# Fitting a minibinder to 3-ketoacyl-ACP reductase

How does a small protein cover a surface that offers both a strand's polar backbone and the greasy side chains of neighboring helices? Backbone groups need hydrogen-bond partners once water is displaced, while nonpolar groups need a matching shape. This site on bacterial 3-ketoacyl-ACP reductase poses both problems to an 89-residue minibinder.

Target sequence: MNINLKGPYFLSQALANWMIEQKKQGAAGPYRIVNTGSMSADTSSPARGEYCVSKAGVGMMTMLYADRLAEHGIGVFEIRPGIIKTDMTKVVTAKYDKLIADGLTPIKRWGMPEDIGLAVGAIAEGRLDFCTGQVLNVDGGFHLRRL

Starting binder sequence: MDETIAKTLKKEGTVVLGVLIFGFDDEGREVNTIYVNEAFFDKNGKVRWKMKEITAYFPKDPDDDSVELEVKFKEFDSPLDALKYVKSQ

The two are predicted to dock like this:
């Protein structure tokens, strides 16, 4: 297994450094960062092992940057989308229609881009500033361990 | 939502949201994208969003240090429109 996390880490550093420099130059803020994560960050899918490890790395970066950037007044958050209905999911629509109806997700509907937009909007509005470092599973409860 | 952003813009002058997406392109290269979204007032006093999209393509060969950058600029009426643009990419 060959996992490369250098790109995400240093790209995040470049963004963070740019934001800090903007604040030093008088564009005081607010500034917030949203990482796009995956449920695969903490859920096993052996056929996708490298993807799961990569997304676990994104989870650690969210925590590290939230910690490091707090002194600069920059909140860092992660969104983990569930099963979202988009043009990219068209091929699997019938499969997931049935799975969702059968209880795959506690909330028995597809997520929509609007569901993600509401979560990102709350972050953008500063509503979650004291929740820096938090992970929002926008997934109708799909991430929950259920017996 | 626009009302909250407008109040913050009037008070602070700046509202910036960075969004990071980590993925792969159709050729299997690691592709990481930063979206820098900045709210501003247009000439009519309406809140709009300008976006700088910076896409970094990383070579598959770990010994190759060349990174290809693509930069785009967009404007949107709302964060949802920006999100829809992002999801269409």
């Amino acid at each position: 297994m060959n996992i490369n996390l250098k790109g995400p880490y240093f790209l995040s550093q470049a963004l963070a450094n740019w934001m800090i420099e903007q604040k030093k130059q008088g564009a005081a803020g607010p500034y917030r960062i949203v990482n796009t994560g995956s449920m695969s960050a903490d859920t096993s899918s052996p056929a996708r092992g490298e993807y799961c490890v990569s997304k676990a790395g994104v989870g650690m970066m969210t925590m590290l940057y939230a910690d490091r950037l707090a002194e600069h007044g920059i909140g860092v958050f992660e969104i983990r989308p569930g099963i979202i209905k988009t043009d990219m999911t068209k091929v699997v629509t019938a499969k997931y229609d049935k799975l969702i109806a059968d209880g795959l997700t506690p909330i028995k509907r597809w997520g929509m881009p609007e569901d993600i937009g509401l979560a990102v909007g709350a972050i953008a509005e500063g509503r979650l500033d004291f929740c820096t470092g938090q992970v929002l599973n926008v997934d109708g409860g799909f991430h929950l361990r259920r017996l | 939502m626009d009302e909250t952003i407008a109040k913050t813009l009037k008070k602070e002058g700046t509202v910036v949201l960075g969004v990071l997406i980590f993925g792969f392109d159709d050729e299997g290269r690691e592709v990481n994208t930063i979206y820098v979204n900045e709210a501003f007032f247009d000439k009519n006093g309406k809140v709009r969003w300008k976006m700088k999209e910076i896409t970094a393509y990383f070579p598959k060969d770990p010994d190759d240090d060349s990174v290809e950058l693509e930069v785009k600029f967009k404007e949107f009426d709302s964060p949802l429109d920006a999100l829809k643009y992002v999801k269409s990419q």

Every structure and binding outcome described here is computed, not measured.

At the start, the binder's first strand pairs with the target backbone from Pro30 to Thr36. Its first helix lies against target Pro30 and Glu125, its second strand against Leu11, Leu15 and Trp18, and its second helix near Glu114 and Gly117. Each mutant is made from the current lead and compared with it, beginning with this design.

## T14I

What happens when binder Thr14, a loop residue resting against target Gly29, becomes isoleucine?

The mutation is predicted to destabilize the complex and is dropped. Ile14 keeps the Gly29 contact and reaches target Ala27, but binder Leu20 and Phe22 each lose a backbone hydrogen bond, to target Thr36 and Lys55, respectively. A larger, nonpolar residue in this loop may shift the strand that follows.

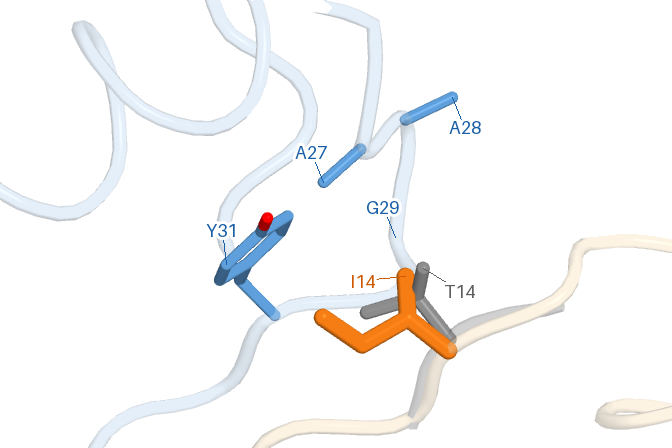
T14I, with the old side chain in gray, the new one in orange, and target Ala27, Ala28, Gly29 and Tyr31 in blue. Dashes in these pictures mark polar contacts in a single prediction; only those that persist from model to model count as bonds in the text.

## V15K and F58M

Binder Val15, in the first strand, grazes target Pro30 and Ala124, while Phe58, in the third, touches target Gly7. How do lysine and methionine fare in their places?

Severe destabilization is predicted, and the starting design remains the current lead. The binder cannot be placed reliably, so there are no new contacts to interpret. A charge in a sheltered strand position or the loss of an aromatic ring could be responsible, but the two are not separated.

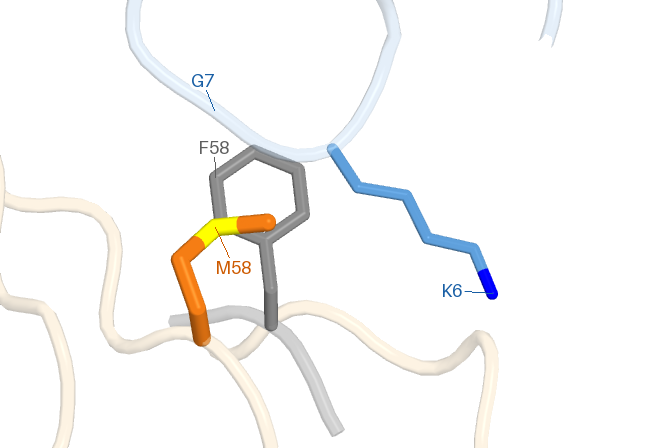
F58M beside target Lys6 and Gly7.

## I34L and K84I

In the binder's second strand, Ile34 touches target Leu11 and Leu15, and in its second helix, Lys84 forms a salt bridge with target Glu114. What if they become leucine and isoleucine?

This pair is predicted to stabilize the complex, and the mutant becomes the current lead. Leu34 contacts Leu15, and binder Ile84 lies against Glu114 without the charge pairing. Binder Val16, Leu80 and Leu83 gain contacts with target Trp18, Gly117 and Val120, respectively. Closer nonpolar packing may outweigh a salt bridge, which is often worth little near water, though neither mutation can be credited alone.

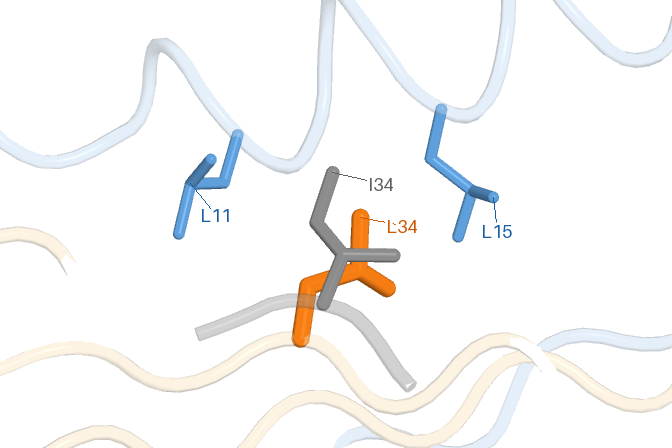
I34L with target Leu11 and Leu15.

## V36I

Binder Val36 meets target Trp18 from the second strand. What does isoleucine's extra carbon do?

Predicted stability is essentially unchanged, so valine stays. Ile36 touches target Leu15 as well as Trp18, and binder Leu34 reaches target Leu11. Valine may already cover the useful part of this patch.

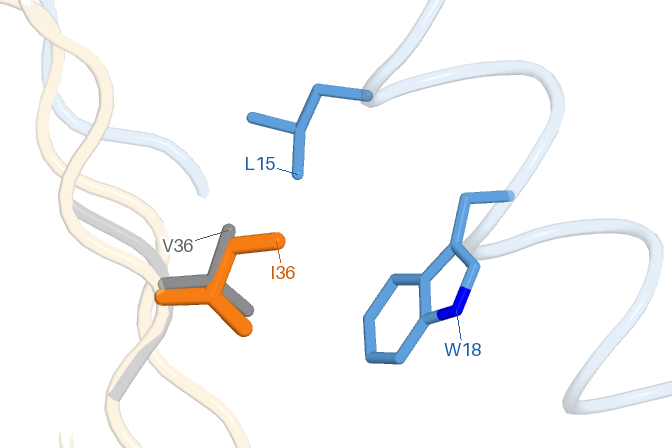
V36I with target Leu15 and Trp18.

## I5M

How does the complex respond when binder Ile5, which leans on target Glu125 from the first helix, becomes methionine?

It is predicted to be destabilized, and the mutation is set aside. Met5 touches target Ala124 as well as Glu125, and further contacts appear elsewhere, so the contacts do not explain the result. One possibility is that flexible methionine costs more to hold in place than branched isoleucine.

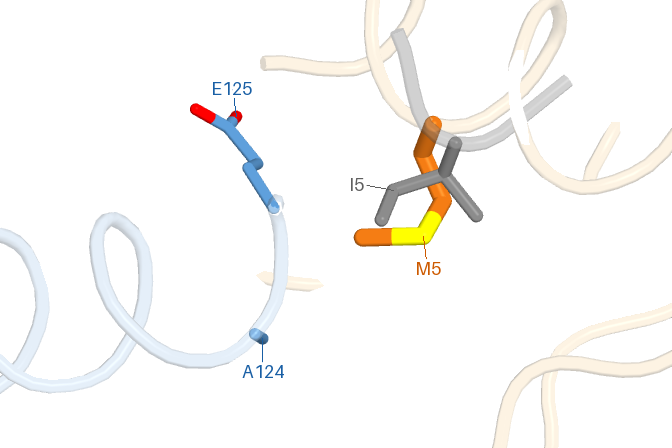
I5M near target Ala124 and Glu125.

## F22P and N32D

In the current lead, binder Phe22 touches target Asn35, Val53 and Val58 and pairs its backbone with Thr36 and Ser38. Binder Asn32, on the next strand, brushes target Pro8, Leu11 and Val53. What follows from proline at 22 and aspartate at 32?

The prediction is neither stabilization nor destabilization, and the pair is not kept. Pro22 touches target Pro8 and Val58 and makes a backbone hydrogen bond to Lys55, while Asp32 touches Pro8. Proline has no backbone NH to donate, and the earlier pairing at 22 is gone. This end of the first strand seems adaptable, although the mutations could be offsetting each other.

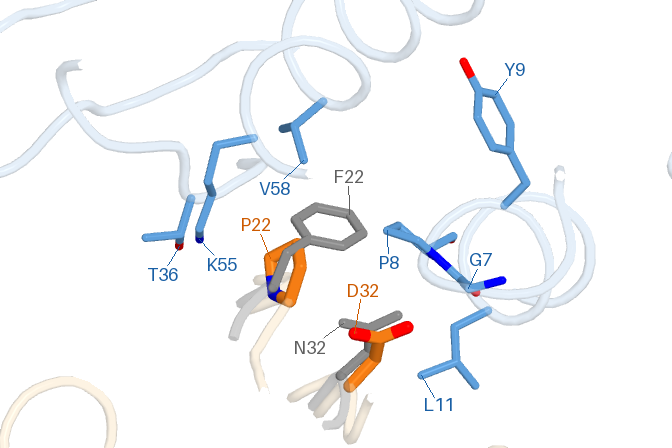
F22P and N32D among target residues including Pro8, Leu11, Thr36, Lys55 and Val58.

## N32R and L83A

What if binder Asn32, in light contact with target Pro8, Leu11 and Val53, becomes arginine, while binder Leu83, set against target Gly117 and Val120, becomes alanine?

Together they are predicted to destabilize the complex, and neither is retained. Arg32 lies against Pro8 and hydrogen-bonds to its backbone. Ala83 still touches Val120 but no longer reaches Gly117. Lost nonpolar bulk on the second helix is a plausible cause, though arginine may carry its own cost.

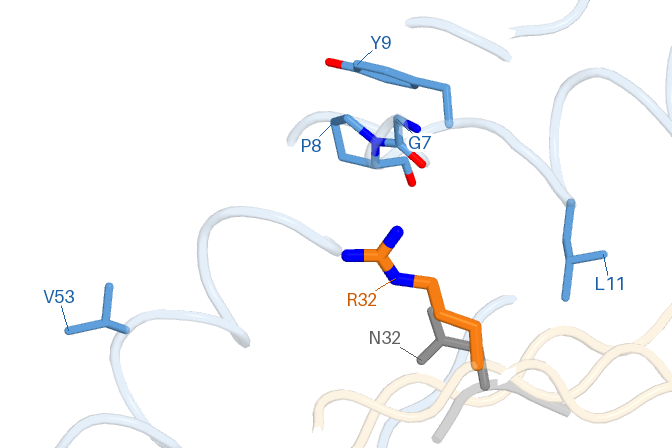
N32R with target Gly7, Pro8, Tyr9, Leu11 and Val53.

## T4S and E30F

Binder Thr4 touches target Glu125. Binder Glu30, in the second strand, touches target Cys52 and Val53 and hydrogen-bonds to the Val53 backbone. How do serine at 4 and phenylalanine at 30 compare?

The complex is predicted to be destabilized, so the current lead stands. Ser4 keeps its Glu125 contact, and Phe30 meets target Pro8 and Val53, but its ring cannot supply the hydrogen bond. Binder Leu83 and Ile84 also lose touch with target Gly117 and Glu114. Any of these losses might matter, and the effect cannot be assigned to one mutation.

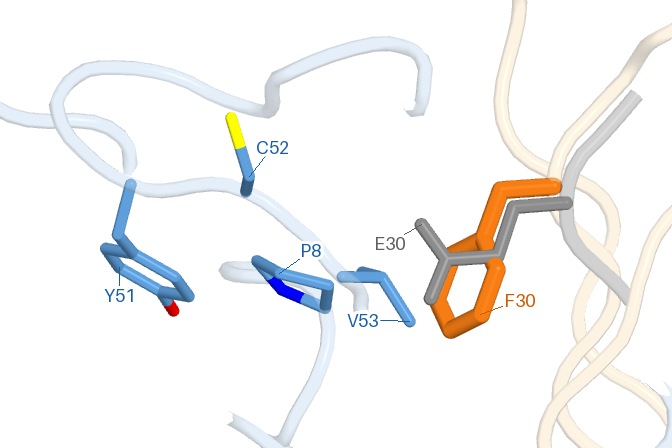
E30F with target Pro8, Tyr51, Cys52 and Val53.

## P79L

Binder Pro79, in the second helix, has no consistent contact with the target. What does leucine do there?

Leucine is predicted to stabilize the complex, and it joins I34L and K84I in the current lead. It only skims target Gly121 and Ala124, while binder Met1 gains a contact with target Leu118 and binder Thr14 with target Tyr31. Such light direct contact suggests a partly indirect benefit, perhaps through how the binder's helices settle.

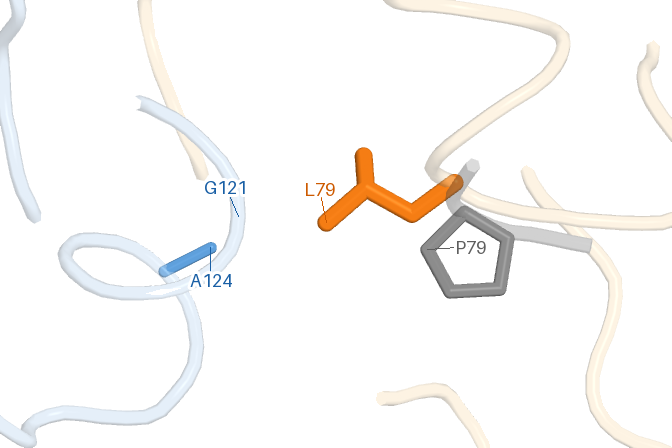
P79L with target Gly121 and Ala124.

## E38P and K87T

Binder Glu38, in the second strand, makes no lasting target contact, whereas Lys87, in the second helix, touches the target's Ile84, Pro113 and Ile116. What comes of proline at 38 and threonine at 87?

The modelled complex is about as stable as before, and neither mutation is carried forward. Pro38 also has no regular partner, and Thr87 keeps Pro113 and Ile116 but not target Ile84. The full reach of lysine appears dispensable.

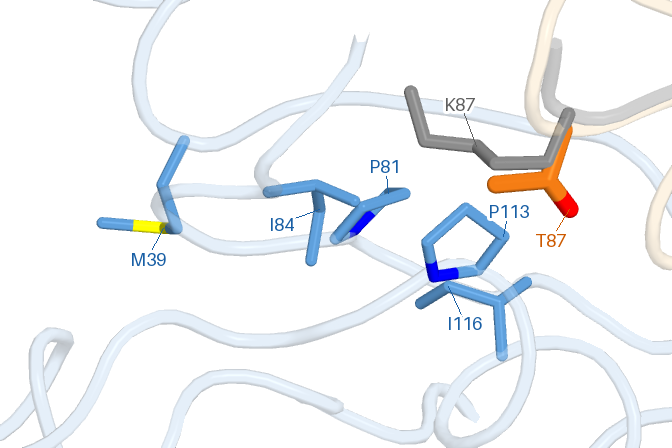
K87T with target Met39, Pro81, Ile84, Pro113 and Ile116.

## E12R

Binder Glu12 rests on target Pro30 from the first helix. What is the effect of reversing its charge with arginine?

No appreciable change in stability is predicted, and glutamate stays. Arg12 touches target Gly29 along with Pro30. Both side chains can lay methylene groups against a proline ring, which may be why the sign of the charge matters little.

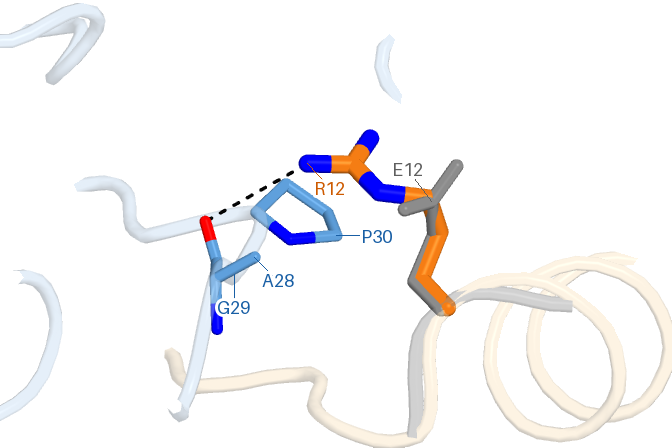
E12R beside target Ala28, Gly29 and Pro30.

## L34G

What happens when binder Leu34, touching target Leu11 and Leu15 in the current lead, becomes glycine?

Predicted stability holds roughly level, and the current lead keeps leucine. Gly34 has only a faint contact with Leu11. Meanwhile binder Leu20 trades target Leu11 for Leu15 and Ile33, and binder Leu17 reaches target Val120, so repacking may compensate. This also hints that position 34 is not the main source of the predicted gain from I34L and K84I.

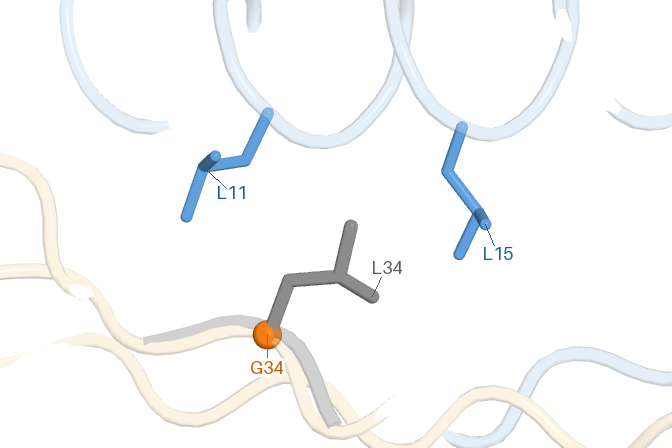
L34G with target Leu11 and Leu15.

## T14D and G18A

Binder Thr14 now touches target Ala27, Gly29 and Tyr31, and binder Gly18, in the first strand, pairs its backbone with target Arg32 and Val34. How do aspartate at 14 and alanine at 18 fare?

The pair is predicted to be about neutral for stability and is not adopted. Asp14 touches target Ala28, hydrogen-bonds to its backbone and pairs with the Gly29 backbone. Ala18 preserves the strand pairing and touches target Leu15. A polar residue seems acceptable at 14 and a methyl group at 18, unless their effects cancel.

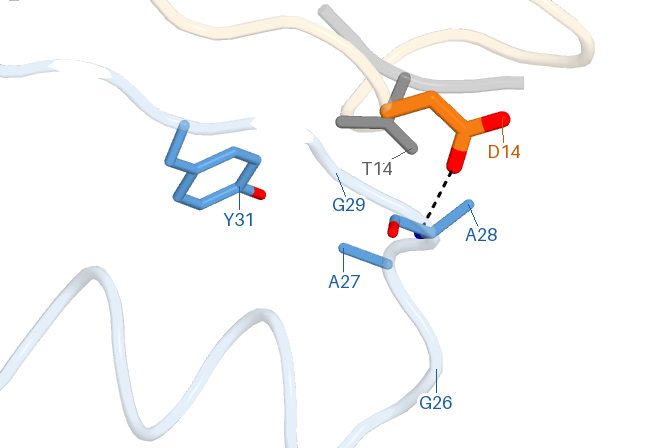
T14D with target Gly26, Ala27, Ala28, Gly29 and Tyr31.

## G18D

What about aspartate in place of binder Gly18, whose backbone bonds to target Arg32 and Val34?

This mutation is predicted to destabilize the complex greatly and is discarded. Asp18 sits against target Leu15 and keeps the pairing with Val34, but loses that with Arg32. Binder Asn32 also loses a hydrogen bond to the backbone of target Gly7. Since alanine appears to fit, the likely trouble is a larger, charged group shedding water beside a leucine and disturbing the strand.

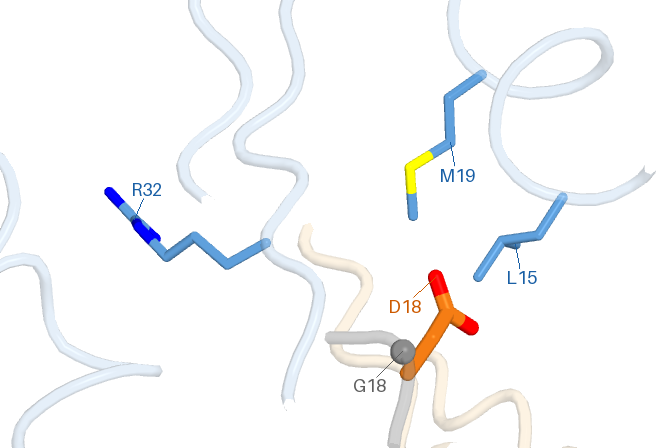
G18D with target Leu15, Met19 and Arg32.

## M1H and L83S

Binder Met1 lies against target Leu118, Gly121 and Glu125, and binder Leu83 against target Gly117 and Val120. What results from histidine at 1 and serine at 83?

Destabilization is predicted, and the current lead is unchanged. His1 hydrogen-bonds to Glu125 but gives up methionine's packing, while Ser83 scarcely reaches Gly117 and Val120. The new bond probably cannot repay the lost nonpolar contact. This echoes the mutant containing L83A, although position 83 never changes alone.

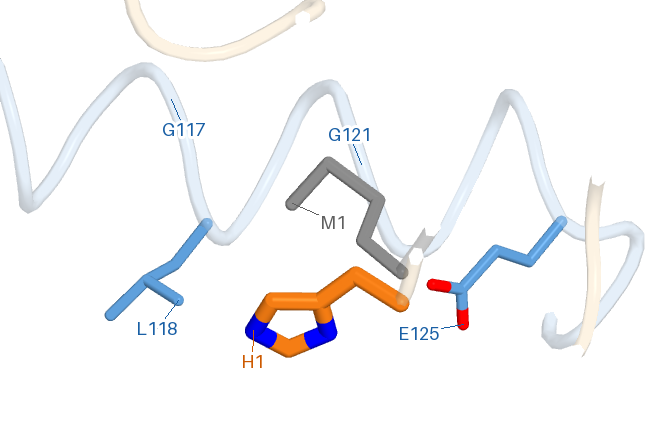
M1H with target Gly117, Leu118, Gly121 and Glu125.

## K87R

From the second helix, binder Lys87 reaches the target's Ile84, Pro113 and Ile116. How does arginine, with the same charge on a broader tip, compare?

It is predicted to leave the complex about as stable as before, so lysine stays. Arg87 keeps target Pro113 and Ile116 and exchanges target Ile84 for Pro81, while the backbone of binder Pro62 gains a hydrogen bond to target Lys6. As threonine also seems acceptable here, the contacts with Pro113 and Ile116 probably need no particular length or charge.

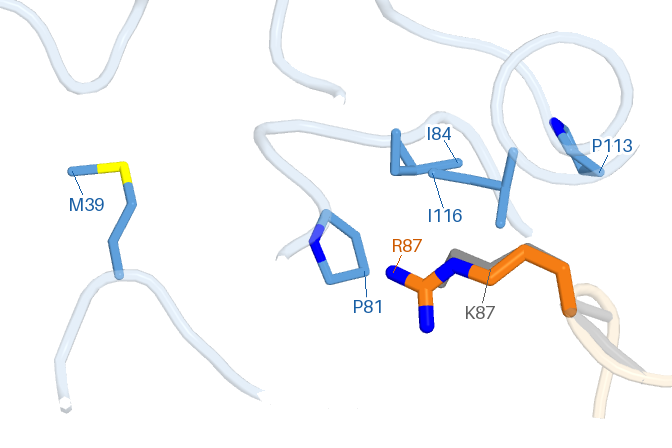
K87R with target Met39, Pro81, Ile84, Pro113 and Ile116.

## I34L, K84I and P79L together

The best design of the series carries these three mutations and is predicted to form a far more stable complex than the starting design.

Final binder sequence: MDETIAKTLKKEGTVVLGVLIFGFDDEGREVNTLYVNEAFFDKNGKVRWKMKEITAYFPKDPDDDSVELEVKFKEFDSLLDALIYVKSQ

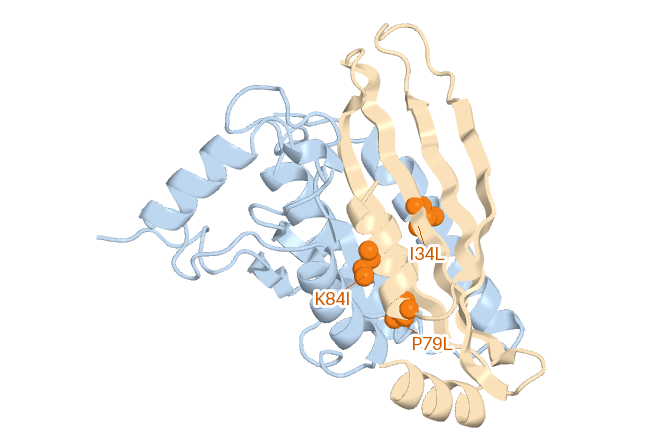
The whole final complex, with the target in pale blue, the binder in pale orange and the side chains changed by I34L, P79L and K84I as orange spheres.

## What does this target want from a binder?

The predictions favor a paired strand flanked by nonpolar packing. Binder Val16, Gly18 and Leu20 supply the backbone hydrogen bonds along target Pro30 to Thr36. Position 18, next to target Leu15, is best kept small and uncharged, as glycine or perhaps alanine.

Along the target helix from Pro113 to Glu125, they favor hydrophobic binder side chains. Single mutations support leucine over proline at 79 and isoleucine over methionine at 5. The case for binder Met1, Leu83 and Ile84 rests on paired mutations, as does that for keeping Val15 and Phe58, or Thr4 and Glu30. Binder positions 12, 34, 36 and 87 accept the replacements tried, as do 22 and 38 within pairs.

The predictions argue against aspartate at 18, isoleucine at 14, the combination of V15K and F58M, and probably a small side chain at 83. An added contact or hydrogen bond does not by itself bring a predicted gain, so it is safer to preserve the strand pairing and the packing around it.